User: The target is V-type ATP synthase subunit F from Thermocladium: MRVVTIGDDRTVTALKLLGIEGYAVKSPGDAVKLINSFLEDPDVAGIFISSSIMDGIRDYVDKVKERRRTPMLMEFPSLEGAEYKPIDYLKTLRSALGM

The starting antibody Fv, numbered sequentially along each chain, is: VH: QVQLQQSGAELMKPGASVKISCKATGYDPIADFMEWVKQRPGHGLEWIGEILIYYGDTNYNEKFKGKATFTADTSSNTAYMQLSSLTSEDSAVYYCARIDYIYPGGVLYWGQGTSVTVSS VL: DIKMTQSPSSMYASLGERVTITCKASQDIKSSVSWFQQKPGKSPKTLIYRASNLKDGVPSRFSGSGSGQDYSLTISSLEYEDMGIYYCLQIGYSPYTFGSGTKLEIK

This is the structural model for those sequences.
Amino acid sequence: MRVVTIGDDRTVTALKLLGIEGYAVKSPGDAVKLINSFLEDPDVAGIFISSSIMDGIRDYVDKVKERRRTPMLMEFPSLEGAEYKPIDYLKTLRSALGM
Amino acid sequence: QVQLQQSGAELMKPGASVKISCKATGYDPIADFMEWVKQRPGHGLEWIGEILIYYGDTNYNEKFKGKATFTADTSSNTAYMQLSSLTSEDSAVYYCARIDYIYPGGVLYWGQGTSVTVSS
Amino acid sequence: DIKMTQSPSSMYASLGERVTITCKASQDIKSSVSWFQQKPGKSPKTLIYRASNLKDGVPSRFSGSGSGQDYSLTISSLEYEDMGIYYCLQIGYSPYTFGSGTKLEIK
């Protein structure tokens, strides 16, 4: 069982420094299509969605949570638009994810 | 029940444009893409592209870029496909179809088809 | 583009026979295959989704199998109403692509 992350390009690039499986998306449709594919993957136990992407698809995520218990869908802070140093962001991310 | 109702048959002249509708009931416009498919006798089936009605995002098969244009009306849960600059190559049956991704995921539902005939 | 090579292109079979139709993808499509049946003048009817899942309302004599690049549709005991054209469709990678179809006739 694995966890995947979805975010903007800058956020996903930072996540790769931790070796975390991440997917960059540019639009609500891209995000929905990608999440739909993970809903079909029995190995995916959780999907973390950066706040930058979540802001555009909350109605969709609410619908998925209404109809499914798994995988777990969680929001996490994005690096996009912030003046974080990568190391500071990674510390914040680890705290937010309970890592 | 998912039902996809397409507009009626069209007889068109070369060079004209036609707009085909696909109205959905039991369809979730927020999560489900509406697919468009072309079927010609002897040429098999071709995927034209898709639209996510709620968000308006579109994906086109490169082969049909410039030929097909997708739009949608979220309030009526209706997708539209416009075919421009019609030629005899565009004479076909056109289907809308839905892929349900949330539950049960990956199931394809088909409309009844719309016949387009481009006269010479 | 992913090529879906479907075989046979046509076949004759007797009532009660086991029938198998195959599709080979030009690359791994991770079981993102749908099978559907089309009768003359009718819209397509989905039989199988995600390679092996039977759509609700489809008779249990239909089954799907395969992984990676190789997929098949099986009718365990052919019935008269099963006559028609069968197609595979991959939806794993854009553009989505269809097999060329298999015409199934009862002799």

All structures and binding effects here are computed, not measured.

The first mutant combines heavy p.Asp28Trp, p.Ala31Tyr, p.Tyr55Ile and p.Gly105Asn. Asp28 meets target Lys63, Ala31 target Asn36 and Tyr60, Tyr55 target Pro28, Val32, Ile57 and Tyr60, and Gly105 grazes target Glu40. In what direction, if any, would binding move?

Model: Sharply downward, by prediction, with no reliable pose. Added bulk at heavy 28 and 31 may crowd the interface, while isoleucine cannot match tyrosine's reach.

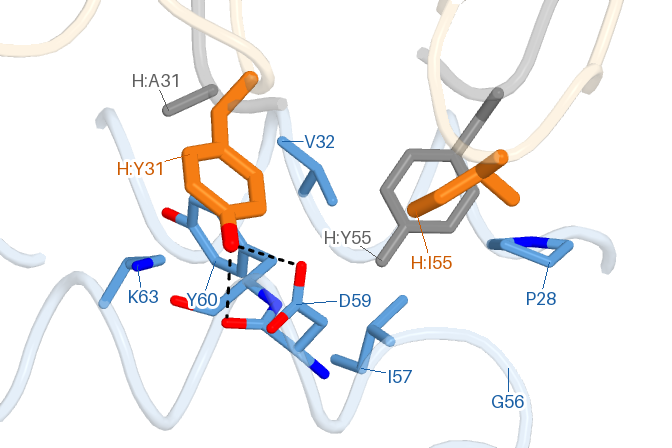
Heavy p.Tyr55Ile and p.Ala31Tyr near target Val32 and Tyr60, with old side chains gray, new ones orange and target residues blue. Only one of the repeated predictions is pictured each time, with dashes for its possible hydrogen bonds; the text follows the consensus of the predictions, so the two can differ.

User: Next come heavy p.Glu50Gln, p.Tyr101His and p.Gly105Leu, with light p.Arg50Gly. Heavy Glu50 and light Arg50 form salt bridges with target Lys33 and Glu40 respectively; heavy Tyr101 touches target Asn36. How does recognition change?

Model: Predicted recognition worsens greatly, and the pose is uncertain. Removing both charge pairs is a plausible cause.

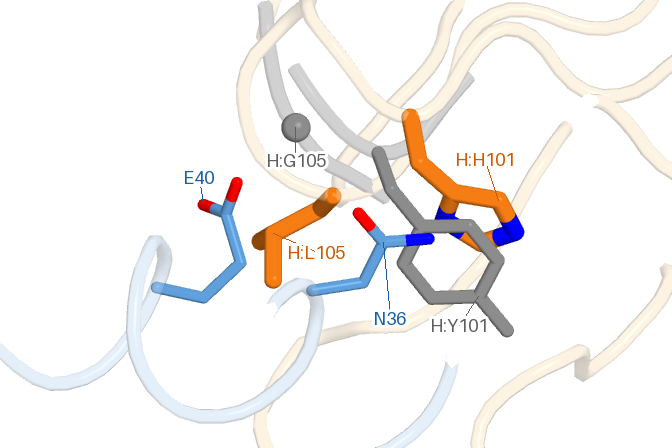
Heavy p.Tyr101His and p.Gly105Leu beside target Asn36 and Glu40.

User: Which direction does binding move with heavy p.Asp28His and light p.Arg50Lys, at the contacts with target Lys63 and Glu40?

Model: Steeply downward in the model, without a dependable pose. Histidine loses the negative charge beside Lys63, and lysine offers fewer hydrogen bonds than arginine; either could matter.

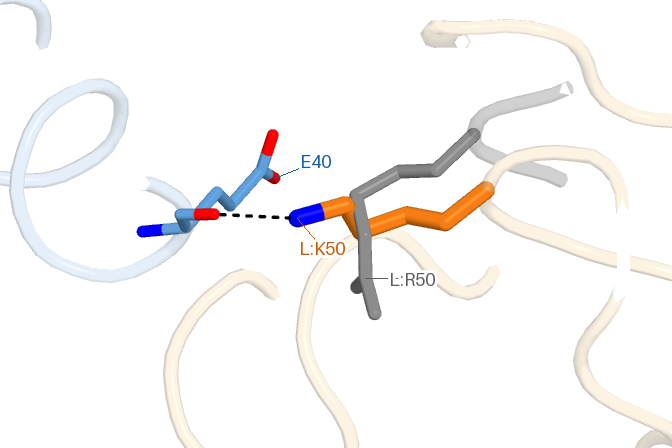
Light p.Arg50Lys near target Glu40.

User: Heavy Glu50 pairs with target Lys33, and heavy Tyr54 hydrogen-bonds to target Asp59. Where would p.Glu50Asp and p.Tyr54Thr take binding?

Model: Downward, as predicted. The antibody docks differently, with Asp50 bridging target Lys63 and Arg67, and Thr54 against target Glu40. The shorter side chains probably cannot reach their original partners.

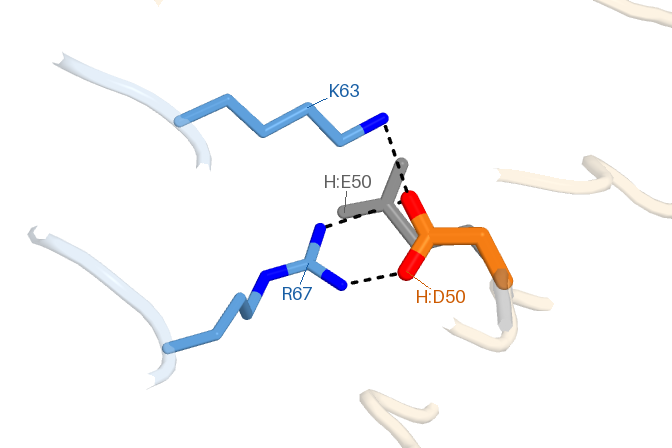
Heavy p.Glu50Asp with target Lys63 and Arg67, the old binder overlaid on the new pose.

User: How do heavy p.Ile102Leu and p.Tyr103Gly, with light p.Lys30Arg and p.Ser94Thr, alter recognition? Ile102 touches target Val64, Arg67 and Arg68, Tyr103 skims Arg67, and neither light residue makes steady contact.

Model: Predicted recognition improves, making this the current lead. Heavy Leu102 rests against target Lys63 and Val64, light Thr94 brushes target Lys33, and the other two make no lasting contact. Glycine may let the loop settle, but no replacement is isolated.

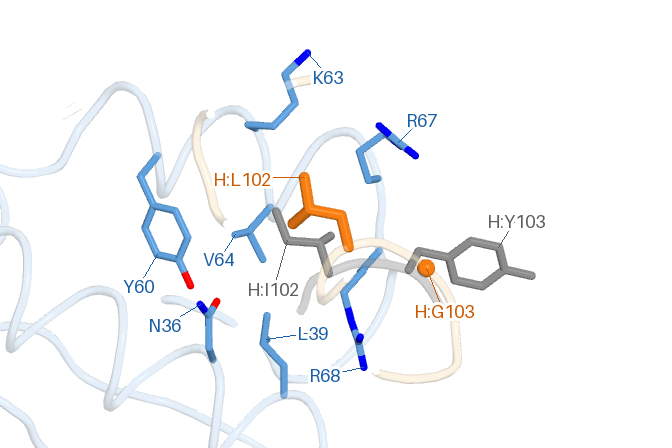
Heavy p.Ile102Leu and p.Tyr103Gly near target Lys63, Val64 and Arg67.

User: Which way does binding go on adding heavy p.Gly106Asn and light p.Gly92Leu? The Gly106 backbone hydrogen-bonds to target Glu40; Gly92 has no regular partner.

Model: Upward in the prediction, so both join the current lead. Heavy Asn106 only grazes Glu40, heavy Tyr101 loses its contact there, and light Leu92 finds no stable partner. These contacts don't explain the gain.

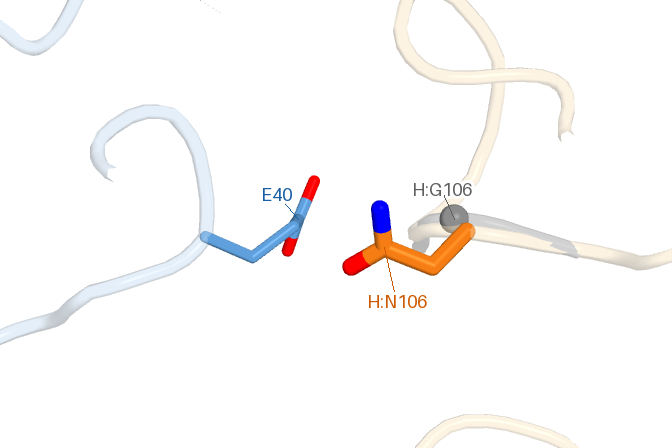
Heavy p.Gly106Asn beside target Glu40.

User: Heavy Asp28 now forms a salt bridge with target Lys63, and heavy Tyr55 still lies against target Val32 and Tyr60. Would p.Asp28Gly with p.Tyr55Phe move binding?

Model: Far downward, by prediction, leaving no trustworthy pose. Losing the charge, the hydroxyl or both may be responsible.

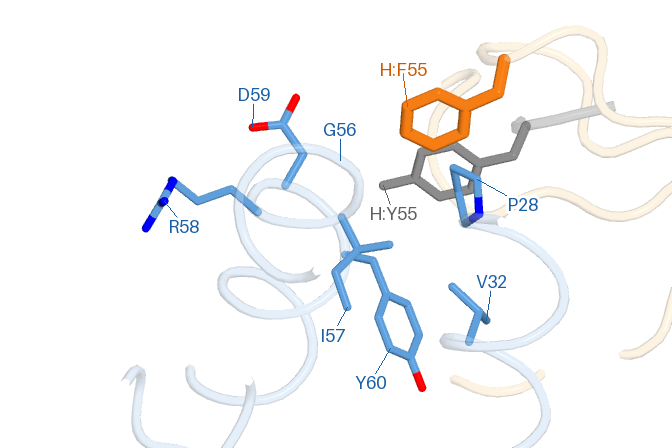
Heavy p.Tyr55Phe among target Pro28, Val32, Ile57 and Tyr60.

User: How do heavy p.Phe33Leu, p.Ile53Pro, p.Gly103Leu and p.Gly105Glu affect recognition? Phe33 covers target Gly29 and Lys33, Ile53 has no steady partner, and both glycines skim target Glu40.

Model: Modelled recognition worsens. Leu33 keeps only Lys33, while heavy Leu52 and Tyr55 lose target Val32. New backbone hydrogen bonds from heavy Tyr101 and Leu103 to target Asn36 apparently cannot offset the thinner packing.

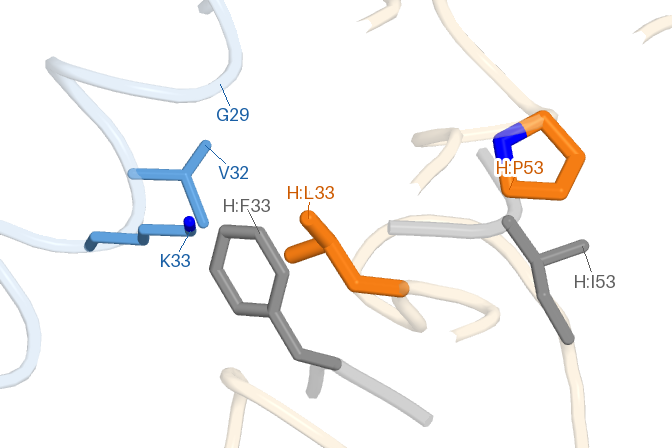
Heavy p.Phe33Leu and p.Ile53Pro near target Gly29, Val32 and Lys33.

User: Light Ser32 makes no steady contact, and light Tyr96 hydrogen-bonds to target Lys33. Which direction does binding take with p.Ser32Met and p.Tyr96Leu?

Model: Upward, as computed, and this becomes the current lead. Met32 reaches target Ser37, while Leu96 just brushes Lys33. Heavy Phe33 gains target Val32, and heavy Tyr55 hydrogen-bonds to the backbone of target Ile57 and Asp59. A resettled interface probably outweighs the lost bonds.

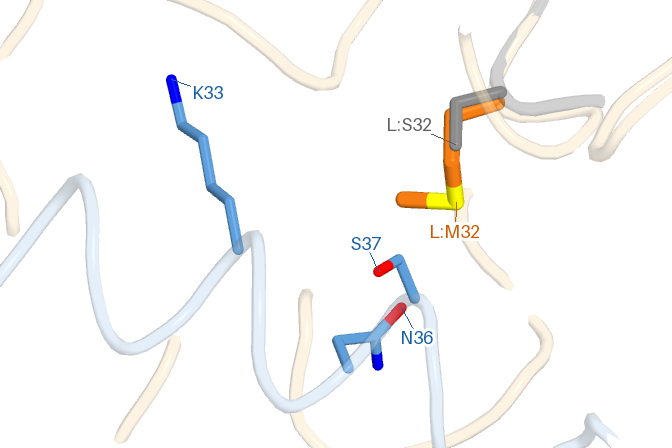
Light p.Ser32Met near target Ser37, the old binder overlaid on the new pose.

User: Now take heavy p.Phe33Leu and p.Leu102Asn, with light p.Arg30Pro and p.Leu92Asn. In the current lead, Leu102 meets target Tyr60, Lys63, Val64 and Arg67; Arg30 engages target Ser37, Phe38 and Asp41; and Leu92 touches target Lys33, Leu34 and Ser37. Would binding shift?

Model: Predicted binding falls steeply, and no clear pose emerges. Polar asparagines likely suit those packing sites poorly, and proline cannot keep arginine's salt bridge to Asp41.

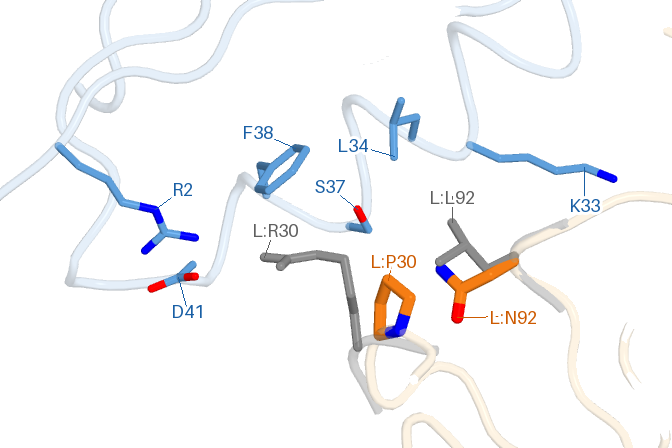
Light p.Arg30Pro and p.Leu92Asn overlaid on the earlier pose, near target Leu34, Ser37 and Asp41.

User: How do heavy p.Ile30Val and p.Tyr101Phe alter recognition? Ile30 touches target Asp59 and Tyr60; Tyr101 lies against target Lys33 and Asn36, its backbone bonding to Asn36 and Tyr60.

Model: Predicted recognition is essentially unchanged, so the current lead stays. Both keep their contacts, and Val30 adds target Lys63. The hydroxyl at heavy 101 seems dispensable.

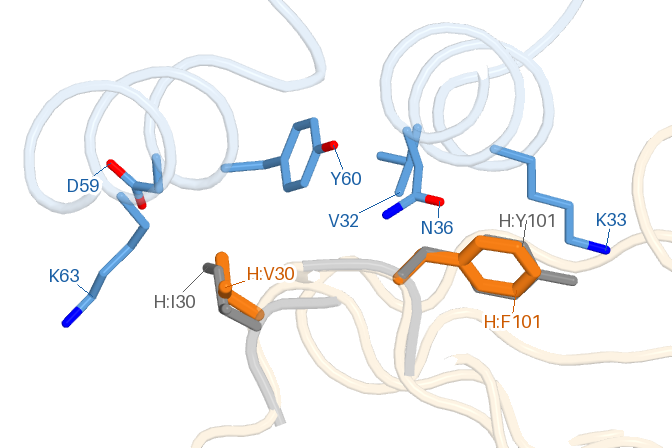
Heavy p.Tyr101Phe and p.Ile30Val near target Lys33, Asn36 and Tyr60.

User: Neither heavy Leu108 nor light Ser31 regularly touches the target. Which way does binding move with heavy p.Leu108Val and light p.Ser31Lys?

Model: It stays about flat in the model, probably because neither new side chain engages the target.

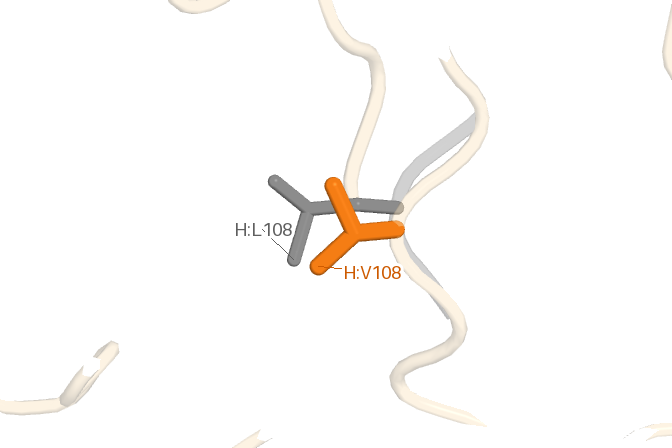
Heavy p.Leu108Val, with no target residue close enough to draw.

User: Would heavy p.Tyr101Phe move binding when paired with light p.Lys55Ala, at a position without steady contact?

Model: Predicted binding stays roughly put. Phe101 again preserves the contacts and Ala55 makes none, suggesting that neither the hydroxyl nor this lysine contributes much.

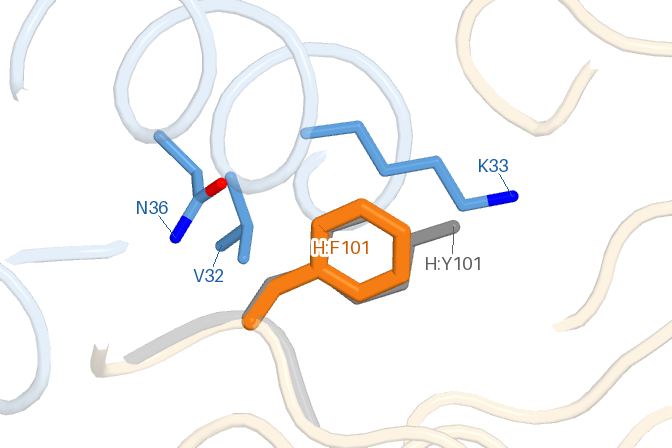
Heavy p.Tyr101Phe beside target Val32, Lys33 and Asn36.

User: How do heavy p.Tyr54Asp and p.Pro104Asp, with light p.Arg50Gly and p.Leu92His, change recognition? Tyr54 bonds to target Asp59, Pro104 touches target Glu40, Arg50 now bonds to target Asn36, and Leu92 adjoins target Leu34.

Model: Computed recognition worsens drastically, with no convincing pose. Both aspartates would face acidic residues, so repulsion is plausible, and glycine forfeits arginine's hydrogen bonds.

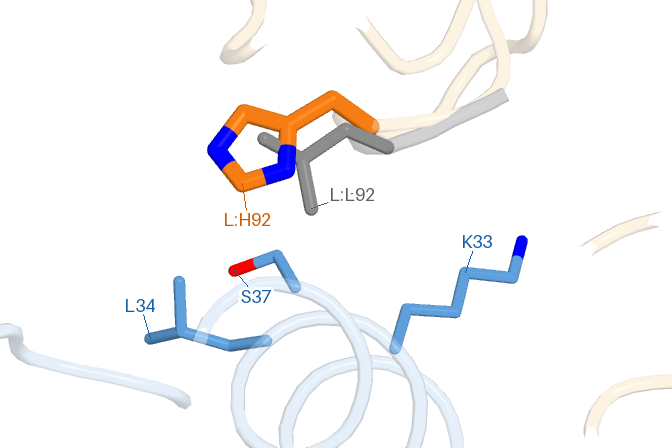
Light p.Leu92His overlaid on the earlier pose, near target Lys33, Leu34 and Ser37.

User: Which direction does binding move with heavy p.Gly103Asn and p.Pro104Asn, plus light p.Arg30Ile and p.Ile91Gln? The Gly103 backbone bonds to target Asn36, Pro104 meets target Glu40, Arg30 pairs with target Asp41, and Ile91 grazes target Lys33.

Model: Far downward, by prediction. Asn103 bonds to target Arg67 instead, Asn104 and Gln91 lose contact, and Ile30 merely skims target Ser37. Losing arginine's polar network probably contributes.

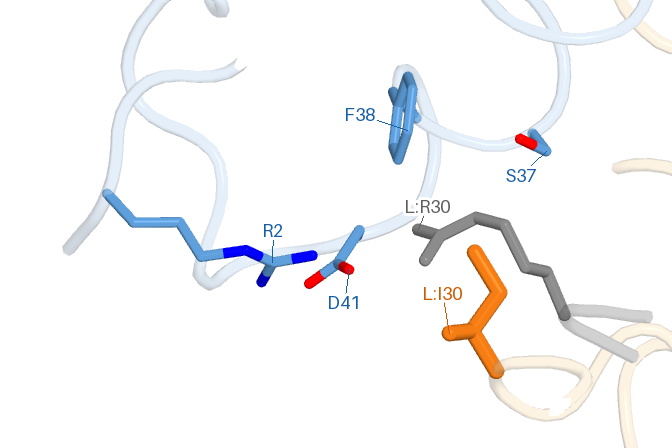
Light p.Arg30Ile near target Ser37, Phe38 and Asp41.

User: Where would heavy p.Tyr54Leu, p.Tyr101Trp and p.Asn106Val, with light p.Ile91Leu, send binding? Tyr54 bonds to target Asp59, Tyr101 and Asn106 to target Asn36, and Ile91 skims target Lys33.

Model: Sharply downward in the model. Trp101 adds target Val32, but Leu54 and Val106 lose their hydrogen bonds, heavy Ile30 leaves target Asp59 and Tyr60, and heavy Phe33 leaves Lys33. Those losses likely dominate.

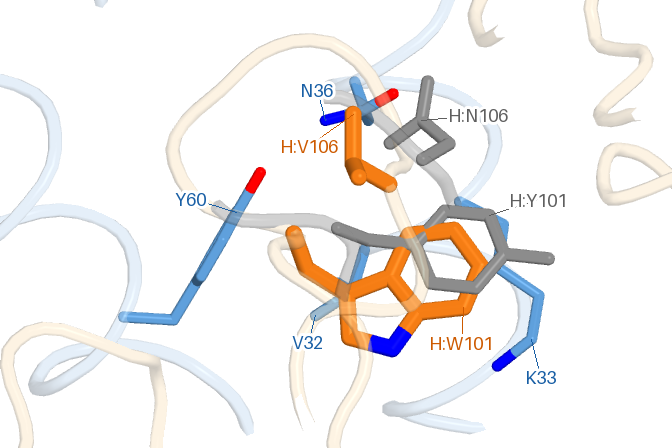
Heavy p.Tyr101Trp and p.Asn106Val near target Val32, Lys33 and Asn36.

User: Heavy Glu35 brushes target Lys33, and heavy Glu50 forms a salt bridge with it. How do p.Glu35Arg and p.Glu50Arg alter recognition?

Model: Predicted recognition worsens severely, and the pose is unresolved. Two bulky positive side chains probably repel and crowd the lysine.

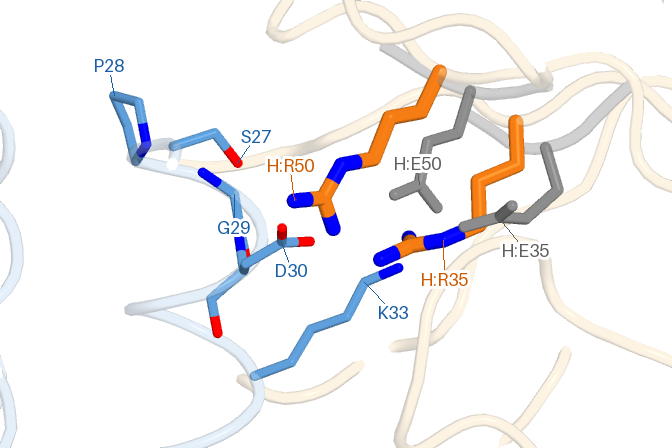
Heavy p.Glu50Arg and p.Glu35Arg overlaid on the earlier pose, near target Asp30 and Lys33.

User: Which design is best overall, and what does this target want?

Model: The current lead, with a confident modelled interface and far better predicted binding than the start. It carries heavy p.Ile102Leu, p.Tyr103Gly and p.Gly106Asn, and light p.Lys30Arg, p.Ser32Met, p.Gly92Leu, p.Ser94Thr and p.Tyr96Leu: VH: QVQLQQSGAELMKPGASVKISCKATGYDPIADFMEWVKQRPGHGLEWIGEILIYYGDTNYNEKFKGKATFTADTSSNTAYMQLSSLTSEDSAVYYCARIDYLGPGNVLYWGQGTSVTVSS VL: DIKMTQSPSSMYASLGERVTITCKASQDIRSMVSWFQQKPGKSPKTLIYRASNLKDGVPSRFSGSGSGQDYSLTISSLEYEDMGIYYCLQILYTPLTFGSGTKLEIK

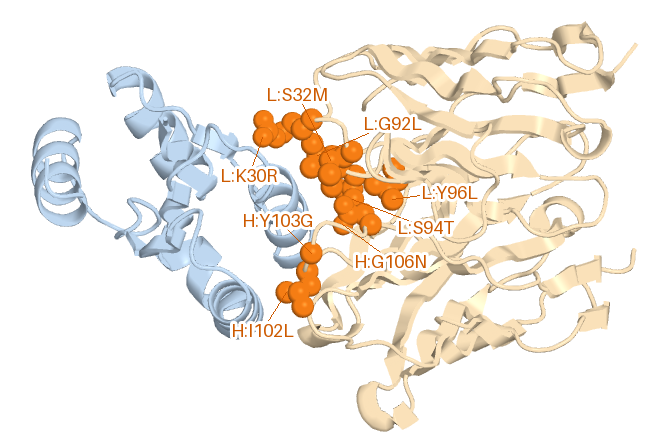
The final complex, target pale blue and binder pale orange, with side chains that differ from the start as orange spheres.

Replacements always come in groups, so individual roles are inferred. The predictions favor complementary charges: heavy Glu50 for target Lys33, heavy Asp28 for target Lys63, and light Arg30 for target Asp41. They favor hydrogen bonds from heavy Tyr54 and Tyr55 around target Asp59, and from heavy Asn106, light Arg50 and the backbone of heavy 101 and 103 to target Asn36.

For packing, they favor heavy Phe33 over target Val32 and Lys33, tyrosine or phenylalanine at heavy 101, heavy Leu102 against target Tyr60 and Val64, heavy Pro104 at target Glu40, and light Met32 and Leu92 around target Ser37. They disfavor removing or reversing the paired charges, placing acids opposite target Asp59 or Glu40, shrinking the aromatics at heavy 33, 54 and 55, and making the leucine contacts polar.